# Mutational analysis of an antibody Fv against a winged helix-turn-helix regulator

The target was a winged helix-turn-helix transcriptional regulator from Belliella kenyensis.

Target sequence, possibly a single domain of the protein: MKSNHGHFKIQSNWISYNDTQKKILQHLFYHNQATISELVEVTGINDKTVRLYLNQFIDNEKVIDRLSDKQRDKNAKYAFKKL

Starting Fv, numbered sequentially along each chain: VH: EVQLQQSGAELVKPGASVKLSCTASGFGSSVFLMHWVKQRPEQGLEWIGRIQVKYGDTKYDPKFQGKATITADTSSNTAYLQLSSLTSEDTAVYYCARGFHMDYWGQGTTLTVSS VL: DIVLTQSQKFMSTSVGDRVSVTCKASQNIDGNLAWYQQKPGQSPKALIYSADKRASGVPDRFTGSGSGTDFTLTISNVQSEDLAEYFCQQNYGDPWTFGGGTKLEIK

This is the structural model for those sequences.
């Protein structure tokens, strides 16, 4: 997909991601959005670590958006940033 | 209504293999973890491993590497536990449990390895 | 492996009492501990996840507490149907492990 391929294909980032990070990004690519709880089921990794990776994608990599007005919304969705 | 239905009791000879099944219904999602747990009266509960039913990723307790193989069929929401080279130590009740938090458990399958 | 120790193998109590079941982890597991109830002849049932969160449909007289290495399941106002074995379980590290269980008898 054009926008997703553009974000994924800043290629040095992909090869440096671990398997869990790749699984999160692959799931979001095919399913558009997910909650923390859904990503815990996808990865088998606890919610604290899933949040850590998502925050890295949001703050450091700037490729993911958090879709919520609340700071502590457990039902918040996460999705690839639209340009 | 949600349900985990396990296959029936098995009586097998030492050295054989067996494949147990666990089918999830009523949950509304094909994206979930399924765990296998062994219970013996004197040994308590032992986690064998898990599979991500949609994606096929597995994790095992090293003690069951080479003994247990966990597979899944996403289209039927079914996970399988294959046990090989059976010995009397494999005689137990085997449970499946769904979700990262093991919120739902099957009814258990009794395996008897008779020498 | 992370070892979970339930030092009380058997406990006896009366209806209406308050009882505490303990679980000690061999290392820090943060809050990554669950409690399960297994009644005679039945499958385990989830009670508590993440140390202190009740599973769906679990009465509020079941309370989980603790973090790090020391965890407690407290049953307030014990009922006769609470006759069961109680297991702790950690999902902090692979392999996931269970405590040895605590059998609760109701007088």
């Amino acid at each position: 997909m054009k926008s997703n391929h553009g974000h994924f294909k800043i290629q040095s980032n992909w090869i440096s991601y671990n398997d869990t990070q790749k699984k999160i990004l692959q799931h979001l690519f095919y399913h558009n959005q997910a909650t923390i709880s859904e990503l815990v089921e996808v990865t088998g990794i606890n919610d604290k670590t899933v949040r850590l990776y998502l925050n890295q994608f949001i703050d450091n990599e700037k490729v993911i958006d958090r879709l919520s007005d609340k700071q502590r919304d457990k039902n918040a969705k996460y999705a690839f940033k639209k340009l | 209504e949600v349900q985990l239905q396990q296959s029936g009791a098995e009586l097998v000879k030492p050295g054989a293999s067996v494949k147990l099944s666990c089918t999830a219904s009523g949950f509304g999602s094909s994206v979930f973890l399924m765990h296998w747990v062994k219970q013996r009266p004197e040994q308590g509960l032992e986690w064998i491993g898990r599979i991500q039913v949609k994606y096929g990723d597995t994790k095992y307790d090293p003690k069951f590497q080479g003994k247990a193989t966990i597979t899944a069929d996403t289209s039927s929401n079914t996970a399988y536990l294959q046990l090989s080279s059976l010995t009397s130590e494999d005689t137990a009740v085997y449970y499946c449990a769904r979700g990262f938090h093991m919120d739902y458990w099957g009814q258990g399958t009794t395996l008897t390895v008779s020498s | 492996d992370i070892v979970l120790t339930q030092s009380q193998k058997f406990m006896s109590t009366s209806v209406g009492d308050r009882v505490s079941v303990t679980c000690k982890a061999s290392q820090n597991i943060d809050g990554n501990l669950a409690w399960y109830q297994q009644k005679p002849g039945q499958s385990p049932k989830a009670l508590i996840y993440s140390a202190d969160k009740r599973a769906s449909g679990v009465p509020d007289r079941f309370t989980g507490s603790g973090s790090g290495t020391d965890f407690t399941l407290t049953i307030s106002n014990v009922q006769s149907e609470d006759l069961a074995e109680y297991f702790c379980q950690q999902n902090y590290g692979d392999p996931w492990t269970f405590g040895g269980g605590t059998k609760l008898e109701i007088k």

All structures and binding effects described here were predicted by computation, and none was measured experimentally.

## Round 1: heavy L33F

Heavy L33F sent computed binding sharply down. The parent leucine lay against target E41 and G44 and hydrogen-bonded to E41 through its backbone, whereas the mutant could not be placed reliably on the target. An aromatic ring may have been too bulky for this CDR-H1 position.

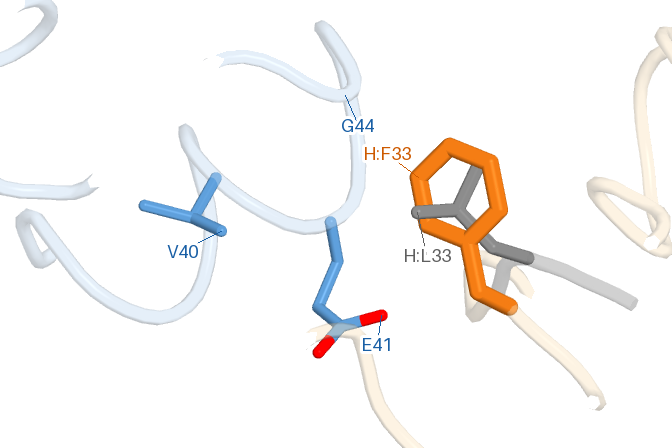
Heavy L33F beside target V40, E41 and G44, with the old side chain in gray, the new one in orange and target residues in blue. Each close-up shows one of several predicted models, with close polar atoms joined by dashes; the text follows the consensus of the predictions, so the two can differ.

## Round 2: heavy F100W

With heavy F100W, computed binding went far down. This CDR-H3 phenylalanine had covered target V40, G44, I45 and N46 while its backbone bonded to E41. Tryptophan gave no dependable complex, suggesting that its larger ring fitted poorly where the target's helix met a loop.

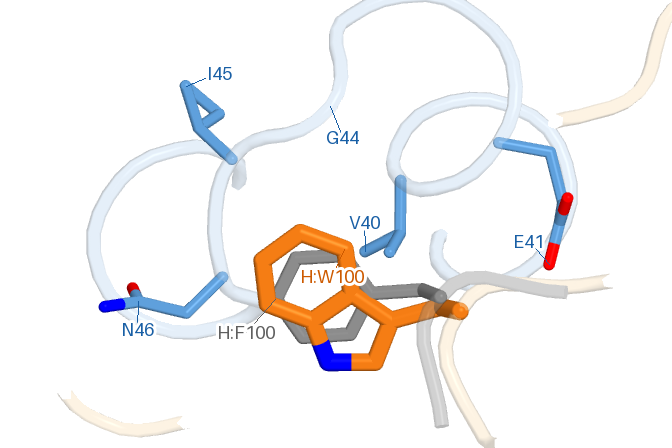
Heavy F100W with target V40, E41, G44, I45 and N46.

## Round 3: heavy L33N + heavy D57E + light N32T

Computed binding dropped steeply with heavy L33N + heavy D57E + light N32T. Besides replacing the leucine at target E41, these mutations altered an aspartate salt-bridged to target K23 and an asparagine that grazed target N46. No convincing arrangement emerged, and their individual effects could not be separated.

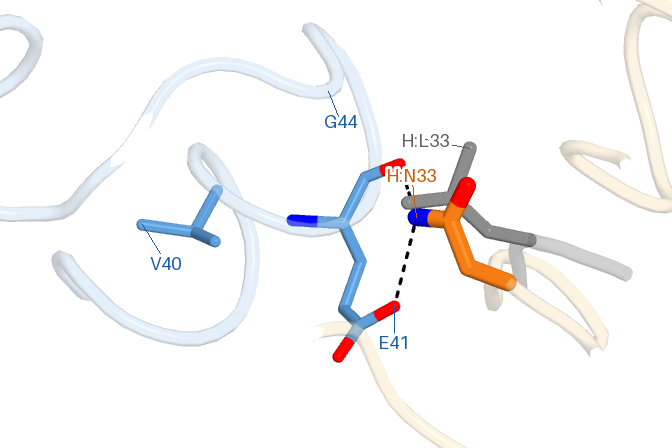
Heavy L33N with target V40, E41 and G44.

## Round 4: heavy Y55E

Heavy Y55E greatly lowered computed binding. The CDR-H2 tyrosine had hydrogen-bonded to target H27 and rested on V42. The mutant's placement was uncertain, but a flexible, charged glutamate was probably a poor substitute for a ring against that valine.

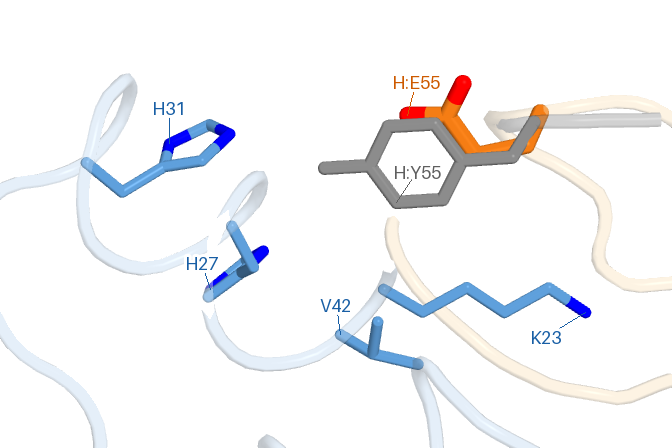
Heavy Y55E with target K23, H27, H31 and V42.

## Round 5: heavy D57Y

Computed binding went up with heavy D57Y, which entered the parent sequence. A salt bridge from CDR-H2 to target K23 gave way to packing against the same residue. Lysine carries a hydrocarbon stem beneath its charge, which plausibly offered the ring a suitable surface.

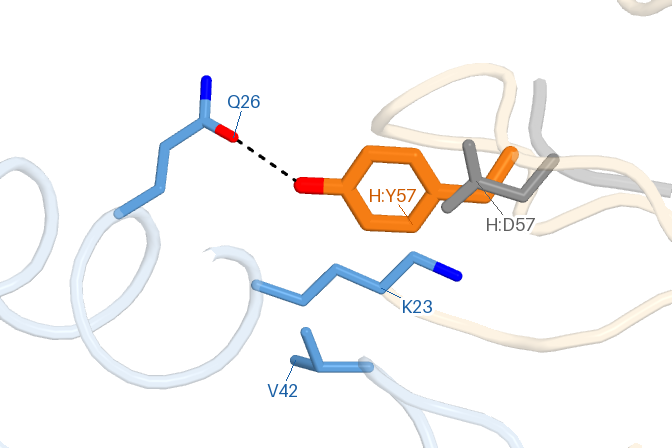
Heavy D57Y with target K23, Q26 and V42.

## Round 6: heavy L33W + heavy Y57W

Heavy L33W + heavy Y57W brought computed binding far down. Tryptophans replaced the leucine on target E41 and G44 and the tyrosine on K23, leaving no credible model of the complex. Crowding at heavy position 33 would agree with round 1, although either mutation could have contributed.

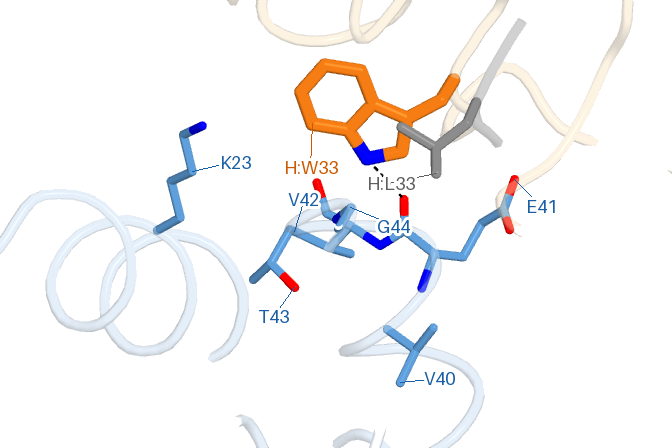
Heavy L33W with target K23 and V40 through G44.

## Round 7: heavy K54Y + light D30E

Heavy K54Y + light D30E raised computed binding, and both were retained. In CDR-H2, tyrosine settled against target H31, which lysine had only brushed. In CDR-L1, glutamate preserved the salt bridge to target K48. The new aromatic contact offered a plausible explanation, but neither mutation was tested alone.

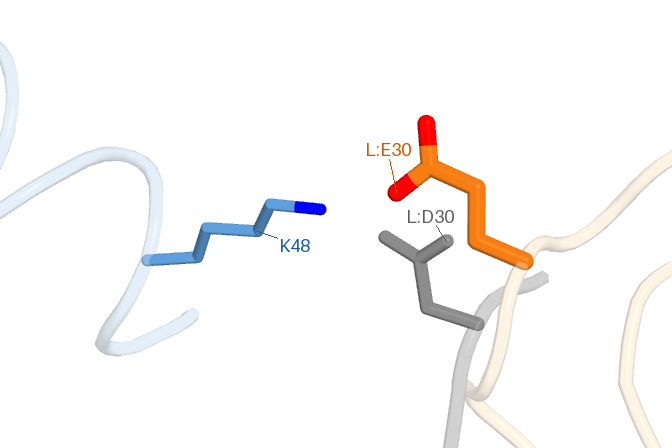
Light D30E with target K48.

## Round 8: heavy S30T + heavy V31F + light G93D

Computed binding rose with heavy S30T + heavy V31F + light G93D, and this variant became the parent sequence. At heavy position 31 in CDR-H1, valine had contacted target H27, whereas phenylalanine also reached target H31, E38 and V42. The other mutated positions made no persistent target contact before or after. Broader packing may have driven the gain, though it was established only for the combination.

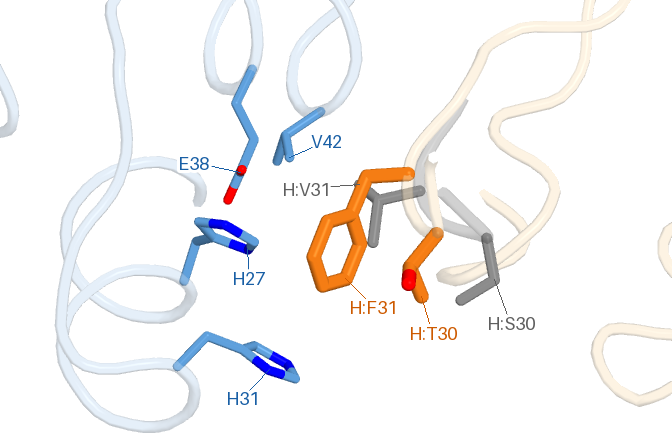
Heavy V31F + heavy S30T with target H27, H31, E38 and V42.

## Round 9: heavy Q52R

Heavy Q52R caused a large fall in computed binding. The CDR-H2 glutamine had hydrogen-bonded to the backbone of target E41 and leaned on V42. Arginine yielded no trustworthy complex, perhaps because it was too long to reproduce that bond, despite the nearby acidic residues.

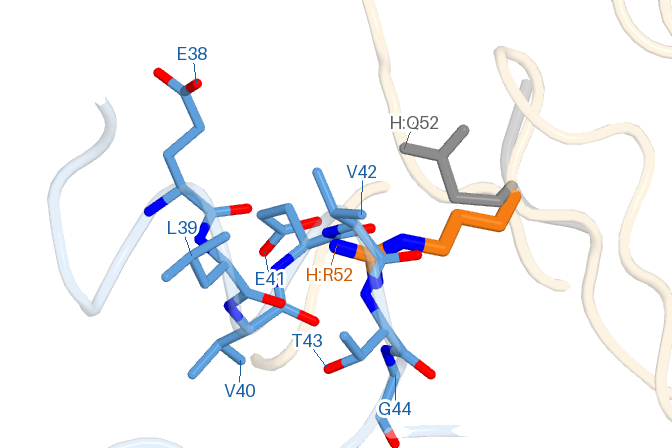
Heavy Q52R, overlaid on the parent's pose, with target E38 through G44.

## Round 10: heavy Y55I + light N32I

After heavy Y55I + light N32I, computed binding went down sharply. By this stage, the tyrosine hydrogen-bonded to target H27 and H31 and packed against H27 and V42, while the asparagine scarcely reached target N46. The mutant had no well-defined placement. Isoleucine cannot form side-chain hydrogen bonds, which may explain part of the loss.

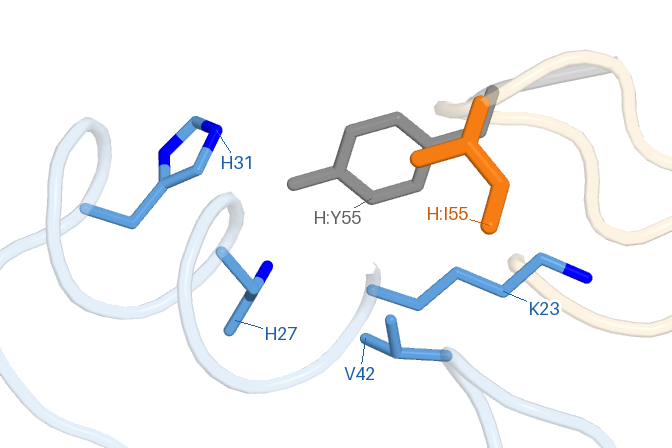
Heavy Y55I, overlaid on the parent's pose, with target K23, H27, H31 and V42.

## Round 11: heavy Y57M

Heavy Y57M lowered computed binding. Methionine still lay against target K23, but neighbouring heavy Y55 lost its packing with target H27. The cost may therefore have been indirect.

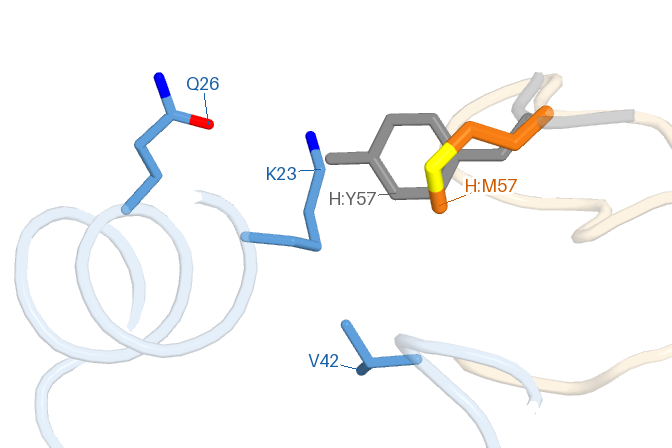
Heavy Y57M with target K23, Q26 and V42.

## Round 12: heavy L33Q + heavy Y54M

Computed binding fell steeply with heavy L33Q + heavy Y54M. Glutamine kept the contacts with target E41 and added a hydrogen bond to its backbone, but no longer packed against G44. Methionine lost the contact with target H31, and heavy F31 lost its packing with target V42. The added bond apparently could not compensate for the diminished packing.

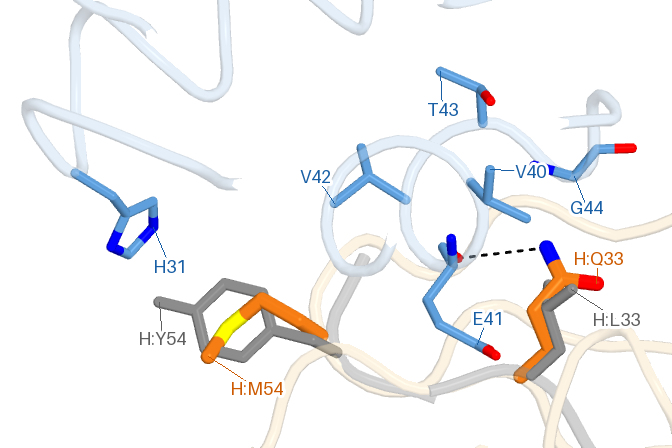
Heavy L33Q + heavy Y54M with target H31 and V40 through G44.

## Round 13: heavy Y55H + heavy Y57T + heavy F100N

Heavy Y55H + heavy Y57T + heavy F100N drove computed binding far down. Smaller polar residues replaced the rings that had engaged target H27 and H31, K23, and the surface around G44, respectively. No reliable complex was predicted, and the loss could not be assigned to any one mutation.

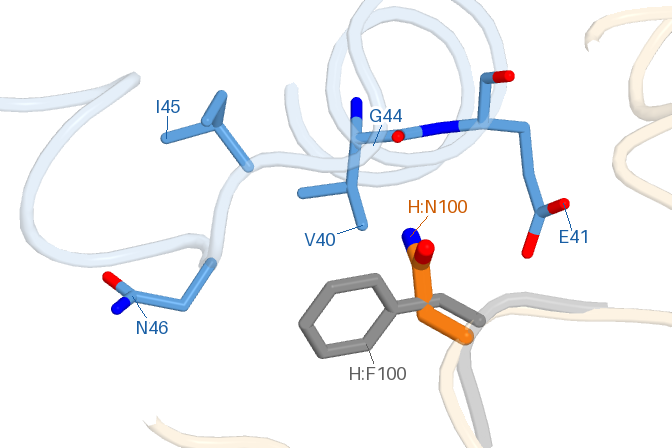
Heavy F100N, overlaid on the parent's pose, with target V40, E41, G44, I45 and N46.

## Round 14: heavy Y57D

The reversion heavy Y57D left computed binding about level, and the parent sequence kept tyrosine. Aspartate restored the salt bridge to target K23, while heavy Y55 gained packing against that lysine. This compensation may explain why the advantage of tyrosine in round 5 was no longer evident.

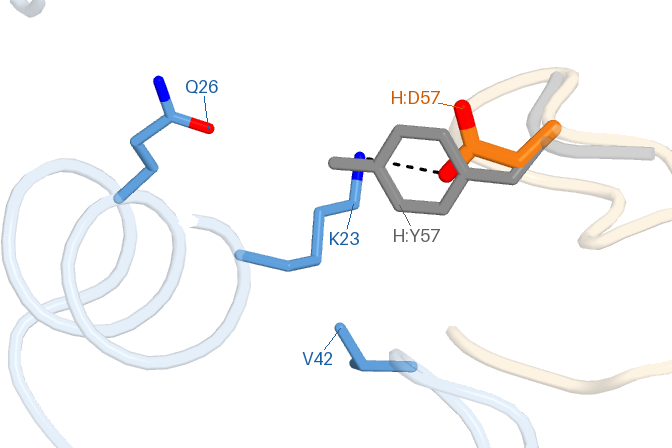
Heavy Y57D with target K23, Q26 and V42.

## Round 15: heavy G99A

Computed binding was essentially unchanged by heavy G99A, which was not adopted. Both residues at this CDR-H3 position merely skimmed target E41. Heavy R50 regained a hydrogen bond to the backbone of target G44, present in the starting design, without evident benefit.

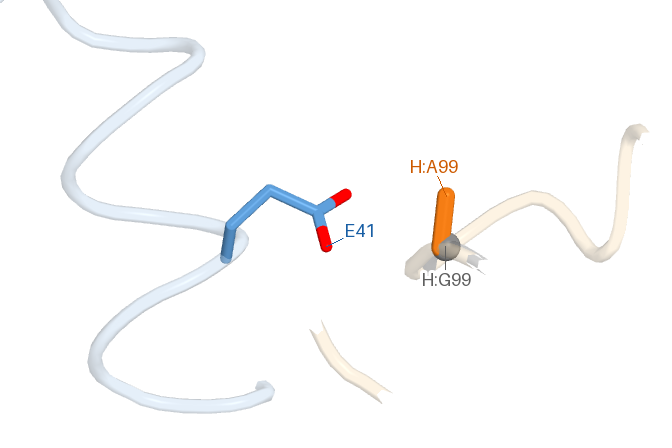
Heavy G99A with target E41.

## Round 16: heavy F31Y + heavy L33V + heavy R50V

Heavy F31Y + heavy L33V + heavy R50V took computed binding down by a wide margin. The phenylalanine had spanned target H27, H31, E38 and V42, the leucine had covered E41 and G44, and the arginine had only just reached G44. Without a credible mutant complex the cause remained unresolved, although every variant lacking heavy L33 had fared similarly.

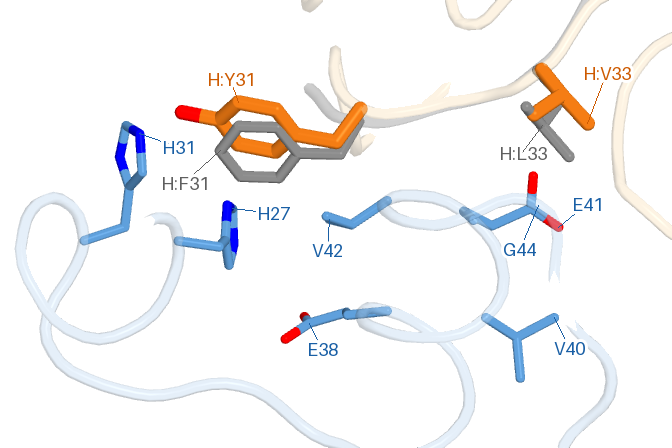
Heavy F31Y + heavy L33V with target H27, H31, E38, V40, E41, V42 and G44.

## Round 17: heavy Y54H

With heavy Y54H, computed binding went down. Histidine made only marginal contact with target H31, and heavy F31 lost its packing with target V42, as in round 12. The larger tyrosine ring may thus have both engaged the target and helped to position heavy F31.

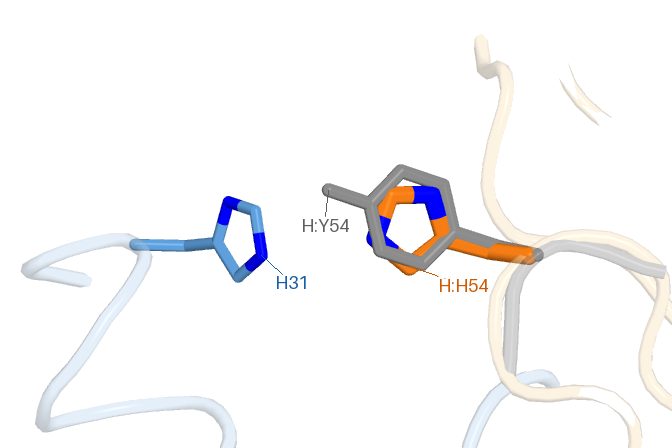
Heavy Y54H with target H31.

## Round 18: heavy G99S

Computed binding held roughly steady with heavy G99S, and glycine was retained. Serine, like glycine, hardly touched target E41, so its hydroxyl appeared to add nothing to the interface.

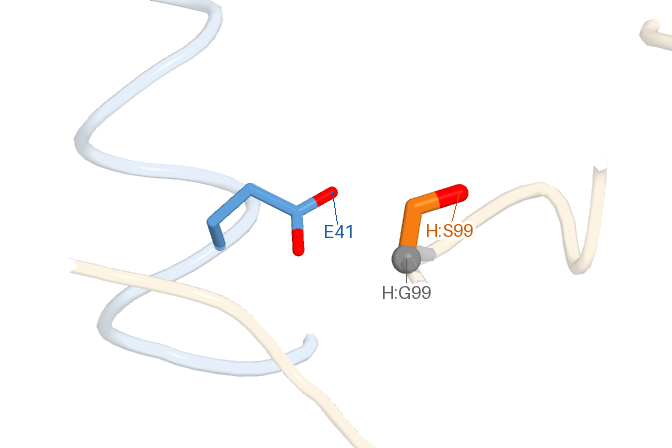
Heavy G99S with target E41.

## Final design and target preferences

The best design arose in round 8 and carried heavy S30T + heavy V31F + heavy K54Y + heavy D57Y + light D30E + light G93D. Its computed binding was far above that of the starting Fv, and its interface was predicted with confidence.

Final sequence: VH: EVQLQQSGAELVKPGASVKLSCTASGFGSTFFLMHWVKQRPEQGLEWIGRIQVYYGYTKYDPKFQGKATITADTSSNTAYLQLSSLTSEDTAVYYCARGFHMDYWGQGTTLTVSS VL: DIVLTQSQKFMSTSVGDRVSVTCKASQNIEGNLAWYQQKPGQSPKALIYSADKRASGVPDRFTGSGSGTDFTLTISNVQSEDLAEYFCQQNYDDPWTFGGGTKLEIK

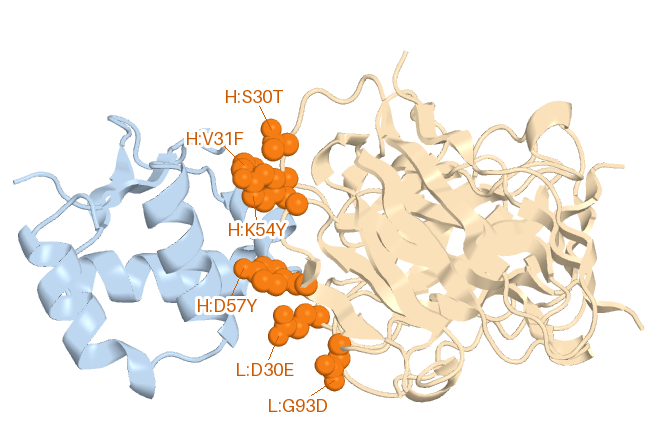
The final complex, with the target in pale blue, the binder in pale orange and side chains that differ from the start as orange spheres.

The predictions favored an interface carried by the heavy chain. Around target E41, they preferred leucine at heavy 33 and phenylalanine at heavy 100, each combining hydrophobic packing with a backbone hydrogen bond, and glutamine at heavy 52 to bond with the target backbone. Around target H27, H31 and V42, they favored aromatic residues: phenylalanine at heavy 31, although its effect was never isolated, and tyrosines at heavy 54 and 55, the latter also supplying hydrogen bonds.

Other positions were more permissive. Opposite target K23, heavy 57 ultimately accepted tyrosine or aspartate, and heavy 99 tolerated glycine, alanine or serine. The light mutations had no demonstrated benefit of their own.

The predictions argued against replacing heavy L33, enlarging heavy Q52 or F100, giving up tyrosine at heavy 54 or 55, or placing methionine at heavy 57. Overall, they favored preserving close packing over trading it for an additional hydrogen bond.